# Designing a minibinder for a DUF5615 protein

The target is a bacterial DUF5615 domain-containing protein.

Target sequence: MASMSDFIVYLDECLDSDKLIALLKREGWAVISPRDVGTLGRSDANHLEFCAQHGYSLLTADPDDFLALHRQWQAQGRKHSGILAVYAERDLSKNMSDHDIVQAIKKLLASGVPIADQFIVLNHWR

Starting binder: MSKEEELKEVIYKVFSQLEKYYRSRGNEKALKIVEVFKKAIKRVEGEYLTTFLESFASAIERAEQ

Structure prediction before any mutation:
Amino acid sequence: MASMSDFIVYLDECLDSDKLIALLKREGWAVISPRDVGTLGRSDANHLEFCAQHGYSLLTADPDDFLALHRQWQAQGRKHSGILAVYAERDLSKNMSDHDIVQAIKKLLASGVPIADQFIVLNHWR
Amino acid sequence: MSKEEELKEVIYKVFSQLEKYYRSRGNEKALKIVEVFKKAIKRVEGEYLTTFLESFASAIERAEQ
């Protein structure tokens, strides 16, 4: 079982906000920001490659682009440390807040569901 | 009911049978995995259904080791 100290989350640029970072850090998780590691403005493929190289789980608001990359990596036999996706709800009043995102990740980590090499939609874990 | 909704309802019933199976076997890790995925399946959009089930299979495989 992966411990909470082993979970390192990398934020996609759309989610790279001071508020979300603070909430994630309060849970005791390491948080990697593109602003801090010099990956700002790189392609989605480059972000995923960077995450896989460092053992980072990628948190994204762009599920379609990263699902496509995930499928490409599966076909190539390439592995990553997990993709956690959040999509915009059709009813915007039901969108996940930053708190909802953190709670969904907590539930996921507590469940024993593997994150490595998986594409997981956090909206399903609310 | 759409084809997608019909498929998810069948999957929900499969999860219900797996709950009974793992409860009778006393496999608490697998039972918890099935319970969590059973709660989540109703929210799953069709384009994400395959990856959802792949994650389920991976989780169950680990829980059976």

Every structure and effect on binding described here is a computer prediction, presumably a reasonable guess but never measured.

## The binder's loop and neighboring helices

Round 1 applies V44T/E54R to the starting design, the first incumbent. Binder Val44 rests against target His124, while Glu54 forms a salt bridge with target Arg71 and a hydrogen bond with Gln74. The variant scores far below the incumbent and is discarded. No reliable bound structure emerges. Repulsion between two arginines is a plausible cause, though the more polar threonine may contribute.

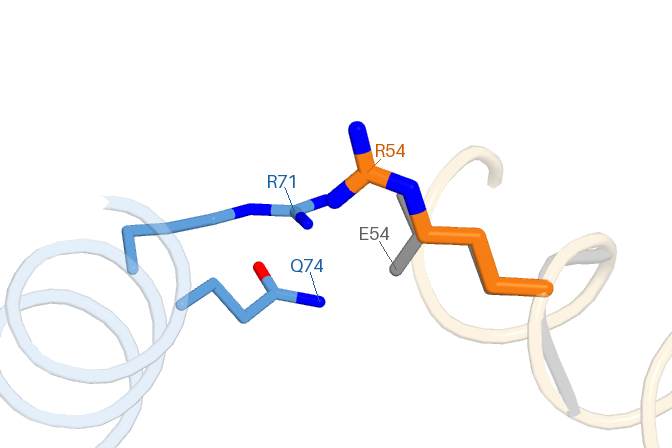
E54R is overlaid on the earlier pose, with the old side chain gray, the new one orange, and target Arg71 and Gln74 blue. In every panel, a dashed line is a polar contact in that particular model; the discussion ignores those that don't recur across predictions.

Round 2 tests K13R/E45D. Lys13, in the binder's first helix, has no steady target contact, and Glu45, in its loop, lies against target Tyr87. Predicted affinity decreases sharply, so the incumbent stays. The binder's placement becomes uncertain, leaving no contacts to explain why such conservative mutations cost so much.

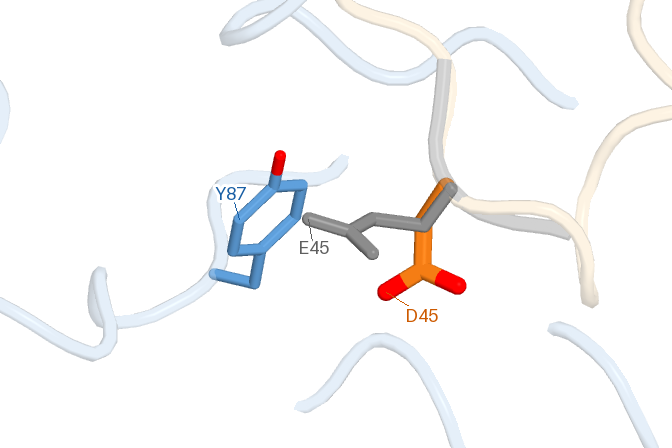
E45D is overlaid on the earlier pose beside target Tyr87.

In round 3, the mutations are E47K/S58A. Binder Glu47 sits in the loop near the like charge of target Asp64, and Ser58, in the third helix, grazes target Pro114 and Gln118. The variant is expected to be a stronger binder and becomes the incumbent. Lys47 forms a salt bridge with Asp64, Ala58 remains peripheral, and binder Arg43 loses contact with target His124. Turning repulsion into attraction is the likely benefit, although the mutations are not tested separately.

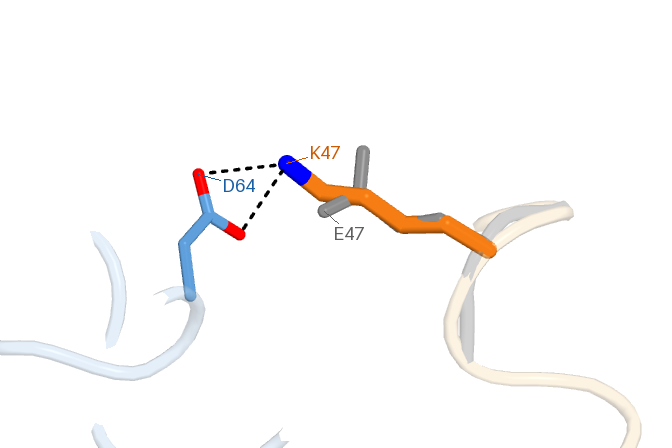
E47K is shown with target Asp64.

Round 4 combines E45Q/Y48F/T51V/E54K. Binder Tyr48 nestles among target Pro63, Leu67, Tyr87, Phe119, Val121 and His124 and hydrogen-bonds to Asp64. Glu45 now only brushes target Tyr87 and His124, Thr51 meets target Phe119, and Glu54 holds target Arg71 and Gln74. The combination scores far below the incumbent. It has no dependable pose, and a positive charge facing Arg71 is again a suspect, here one of four.

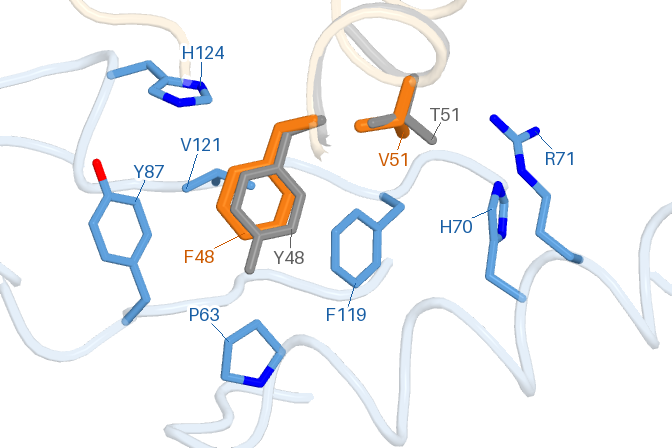
Y48F/T51V is overlaid on the earlier pose among target residues including Pro63, Tyr87, Phe119 and His124.

Round 5 introduces K32L/V44R/S55G/A58S. On the binder, Lys32 has no steady partner and Ala58 is peripheral, while Val44 touches target His124 and Ser55 hydrogen-bonds to target Gln118. A large decrease in predicted affinity follows. The complex cannot be modelled with confidence. Arginine may fit poorly in valine's place, and glycine both removes a hydroxyl and tends to destabilize helices.

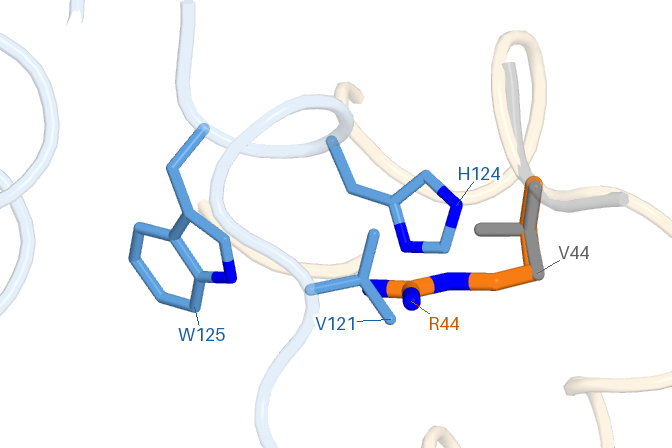
V44R is overlaid on the earlier pose near target Val121, His124 and Trp125.

## Around target His124 and Asp64

Round 6 makes A40D/V44A, at two binder residues that both lean on target His124. This design is expected to be a much weaker binder. Both new side chains only skim the histidine, binder Tyr48 loses it too, and binder Phe37 parts from target Trp125. Adding a charge while trimming a nonpolar side chain probably loosens the whole patch.

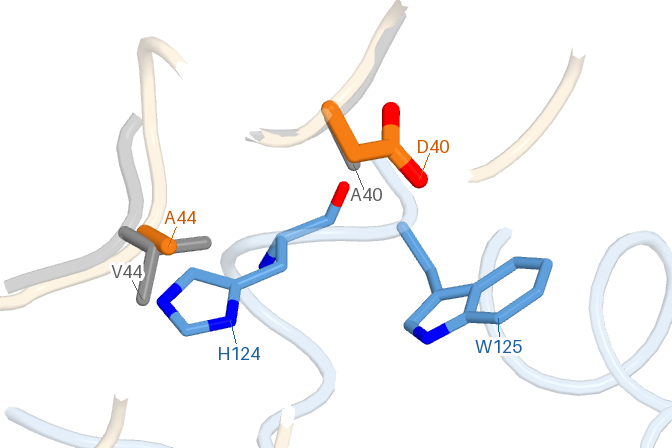
A40D/V44A is shown with target His124 and Trp125.

Round 7 tries K47V/Y48F, replacing the binder's salt-bridging and hydrogen-bonding partners of target Asp64. Predicted affinity is essentially unchanged, and the round 3 design remains the incumbent. Both bonds disappear and Val47 just reaches target Leu67, but Phe48 keeps all the ring's packing, and binder Arg43 returns to target His124. The ring therefore seems to matter more than its hydroxyl, and the benefit in round 3 may owe more to removing repulsion than to adding a salt bridge.

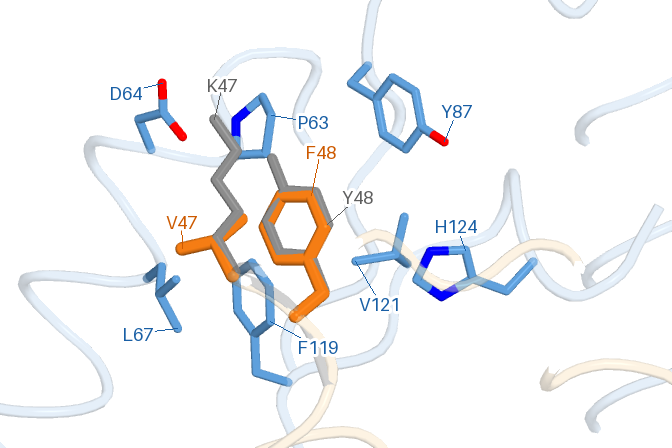
K47V/Y48F is shown among target residues including Asp64, Leu67, Tyr87 and Phe119.

## The helix faces and the loop between them

Round 8 brings I33A/V44S/A59Q/R62W. Binder Ile33 lightly touches target Ser111, while Val44, Ala59 and Arg62 sit against target His124, Val113 and Pro114, respectively. The variant scores far below the incumbent. No clear binding mode is found. Smaller residues at 33 and 44 may give up packing, while bulkier ones at 59 and 62 may crowd the target's loop.

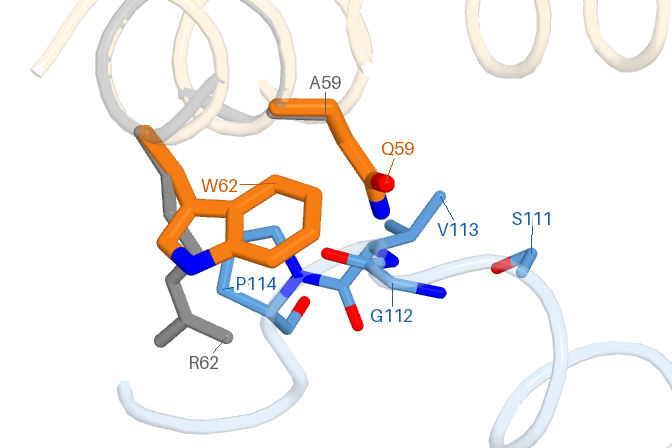
A59Q/R62W is overlaid on the earlier pose beside target Ser111, Gly112, Val113 and Pro114.

Round 9 examines E45R/A58G. Both binder residues make only glancing contacts, Glu45 with target Tyr87 and His124, and Ala58 with target Pro114 and Gln118. Predicted affinity decreases greatly. Yet Arg45 lies against Tyr87, hydrogen-bonds to the backbone of target Ala88, and uses its own backbone to bond with His124. Gly58 has no steady contact, and binder Ala59 leaves target Val113. The added contacts do not explain the result; glycine may weaken the third helix enough to outweigh them.

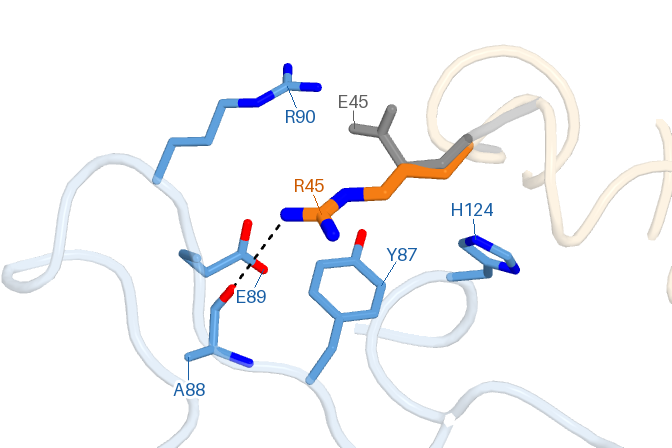
E45R is shown with target Tyr87, Ala88, Glu89, Arg90 and His124.

Round 10 pairs I33R/A59F, where binder Ile33 brushes target Ser111 and Ala59 abuts target Val113. The result is expected to be a far weaker binder. Its position on the target is unresolved. As in round 8, the cause could be excess bulk at 59, loss of the nonpolar isoleucine, or both.

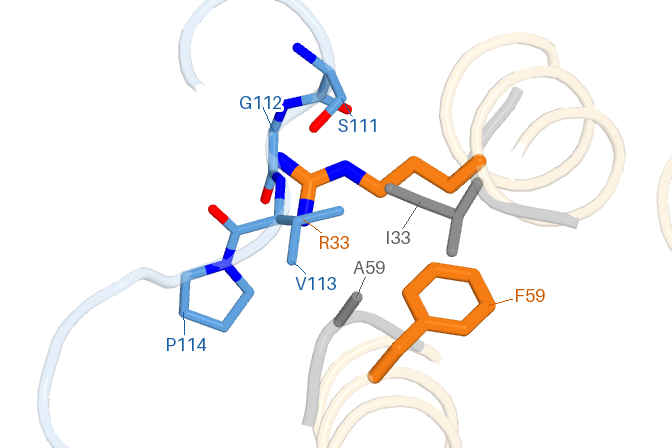
I33R/A59F is overlaid on the earlier pose beside target Ser111, Gly112, Val113 and Pro114.

Round 11 places T51W/A58Y in the binder's third helix. Thr51 contacts target Phe119, and Ala58 lies at the edge of target Pro114 and Gln118. This pair scores far below the incumbent. No trustworthy complex is predicted, perhaps because there is too little room for one or both rings.

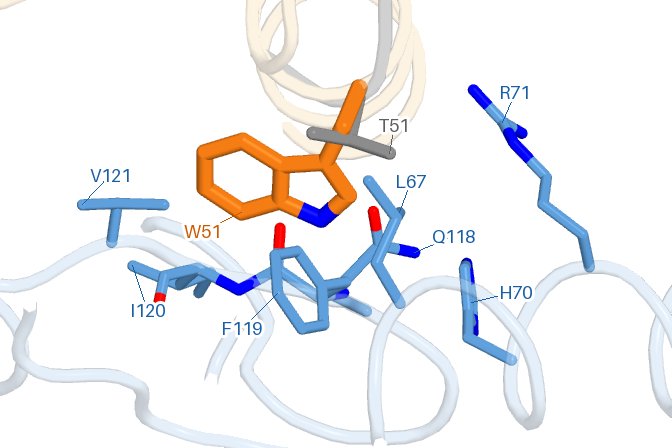
T51W is overlaid on the earlier pose among target residues including Leu67, His70, Arg71 and Phe119.

Round 12 tests V44Y/E54N, altering the binder's contact with target His124 and its bonds to target Arg71 and Gln74. Predicted affinity decreases steeply, and the round 3 design still stands. The variant's pose is uncertain. Tyrosine may be too large for position 44, and the short, neutral asparagine cannot replace a salt bridge.

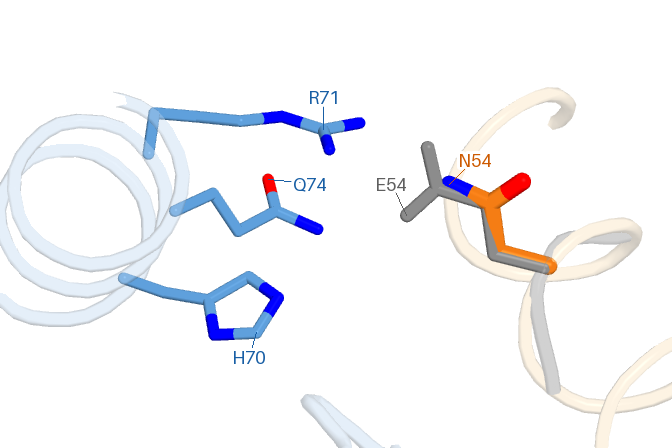
E54N is overlaid on the earlier pose near target His70, Arg71 and Gln74.

Round 13 makes V36A/T51I. Val36, in the binder's second helix, rests on target Trp125, and Thr51 on target Phe119. The variant scores above the incumbent and replaces it. Ala36 still touches Trp125, while Ile51 reaches target Leu67 as well as Phe119. Binder Arg43 regains target His124 and Glu45 hydrogen-bonds to it, though Tyr48 slips from target Pro63 and Phe119. Isoleucine plausibly fills a nonpolar space that valine would underfill and tryptophan overfill, but none of these substitutions is tested alone.

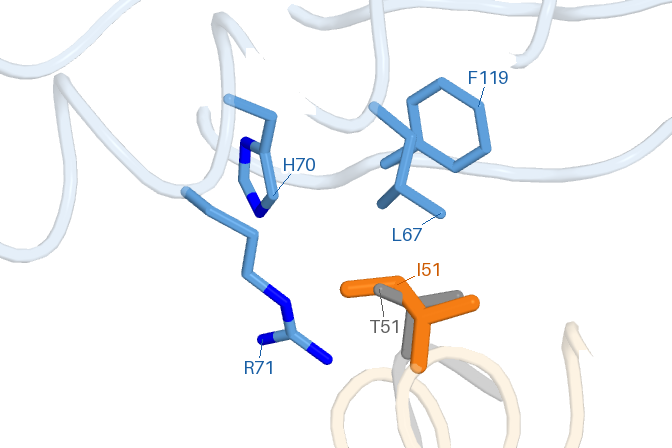
T51I is shown with target Leu67, His70, Arg71 and Phe119.

## Around target Trp125, Tyr87 and Arg71

Round 14 applies F37Y/R43Q to the new incumbent. Binder Phe37 lies against target Val113 and Trp125, and Arg43 against target His124. The variant is expected to be a weaker binder and is set aside. Both replacements keep those contacts, but hydrogen bonds vanish elsewhere: from binder Glu45 to target Tyr87 and His124, and from Ser55 to target Gln118. A small shift in the binder's seating could account for this.

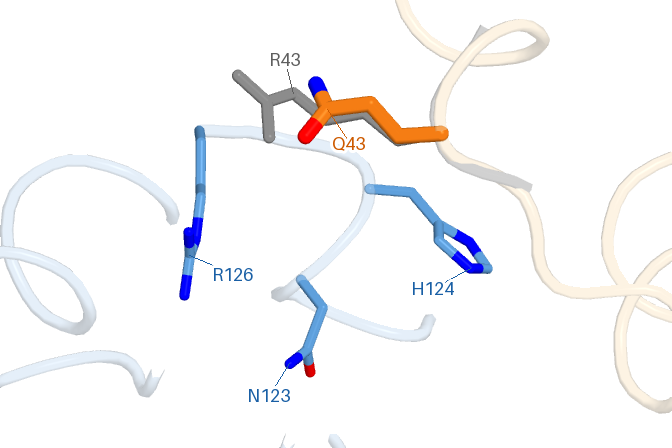
R43Q is shown with target Asn123, His124 and Arg126.

Round 15 combines A36L/T50L/F52L/E54Q. Binder Ala36 meets target Trp125, Thr50 and Phe52 graze target Arg71 and His124, respectively, and Glu54 bonds to target Arg71 and Gln74. Predicted affinity decreases, so the incumbent stays. Leu36 adds target Ser111 and binder Tyr48 recovers target Phe119, but Leu50 and Leu52 have no steady partners. Gln54 keeps only the bond to Gln74, and binder Glu45 loses its hydrogen bonds. The lost polar interactions probably outweigh the extra packing.

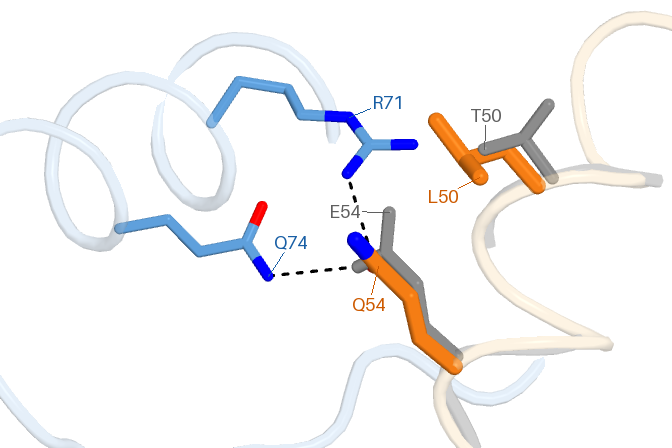
T50L/E54Q is shown with target Arg71 and Gln74.

Round 16 introduces K39E/E45D/T50D/R62E. Binder Lys39 has no steady contact, Glu45 hydrogen-bonds to target Tyr87 and His124, Thr50 skims target Arg71, and Arg62 lies on target Pro114. Predicted affinity increases, and the mutations are kept. Asp45 stays against Tyr87 without the hydrogen bond and engages His124 through its own backbone. Glu39, Asp50 and Glu62 make little or no contact. Binder Ala40 gains target Trp125, while Ala59 loses target Val113. These contacts offer no clear explanation, though a more negative binder surface may help. E45D also appears in round 2, which suggests that its effect depends on the surrounding sequence, or that K13R causes that earlier loss.

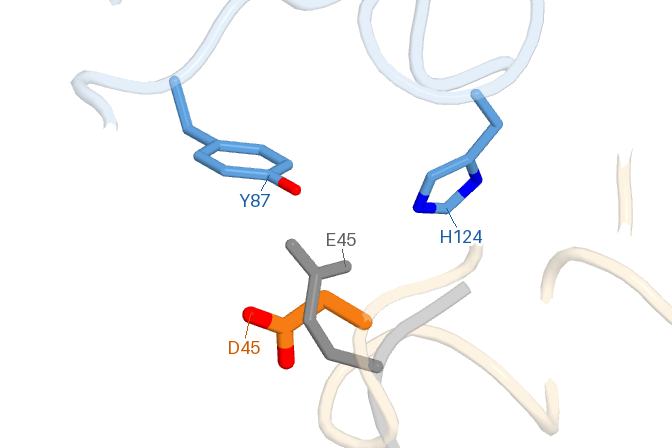
E45D is shown with target Tyr87 and His124.

## The whole interface

The round 16 design is the best overall and scores far above the start. It carries V36A/K39E/E45D/E47K/T50D/T51I/S58A/R62E, and its interface is predicted with confidence.

Final binder: MSKEEELKEVIYKVFSQLEKYYRSRGNEKALKIVEAFKEAIKRVDGKYLDIFLESFAAAIEEAEQ

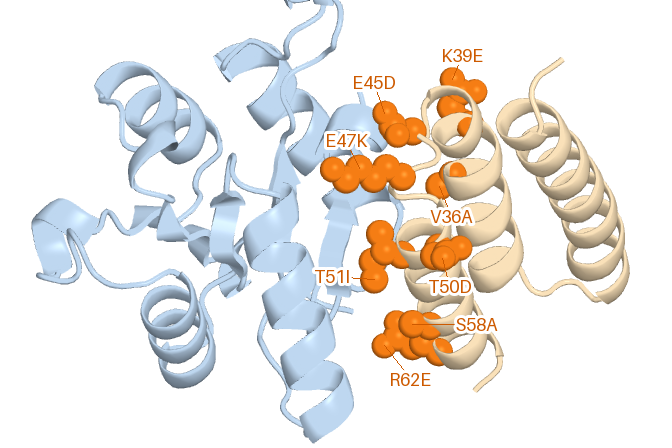
The final complex shows the target in pale blue and the binder in pale orange, with side chains that differ from the start as orange spheres.

Because every round changes several residues, the preferences of single positions are inferences. The predictions favor a nonpolar center: an aromatic ring at binder position 48 among target Pro63, Leu67, Tyr87, Val121 and His124, isoleucine at 51 against Leu67 and Phe119, and valine at 44 against His124. Alongside it, binder Ile33 and Phe37 cover target Val113, while Phe37 and the small Ala36 and Ala40 meet target Trp125.

Around this center, they favor binder Glu54 for target Arg71 and Gln74, Ser55 for target Gln118, Arg43 beside target His124 and Arg126, and an acidic residue at 45 against target Tyr87. Lysine suits binder position 47 near target Asp64, although a neutral residue may suffice, and alanine suits 58 and 59.

The predictions disfavor designs that put an acid near target Asp64 or at binder position 40, give up the negative charge at 54, or replace Val44. They also argue against glycine in the third helix and large rings at 51, 58 or 59.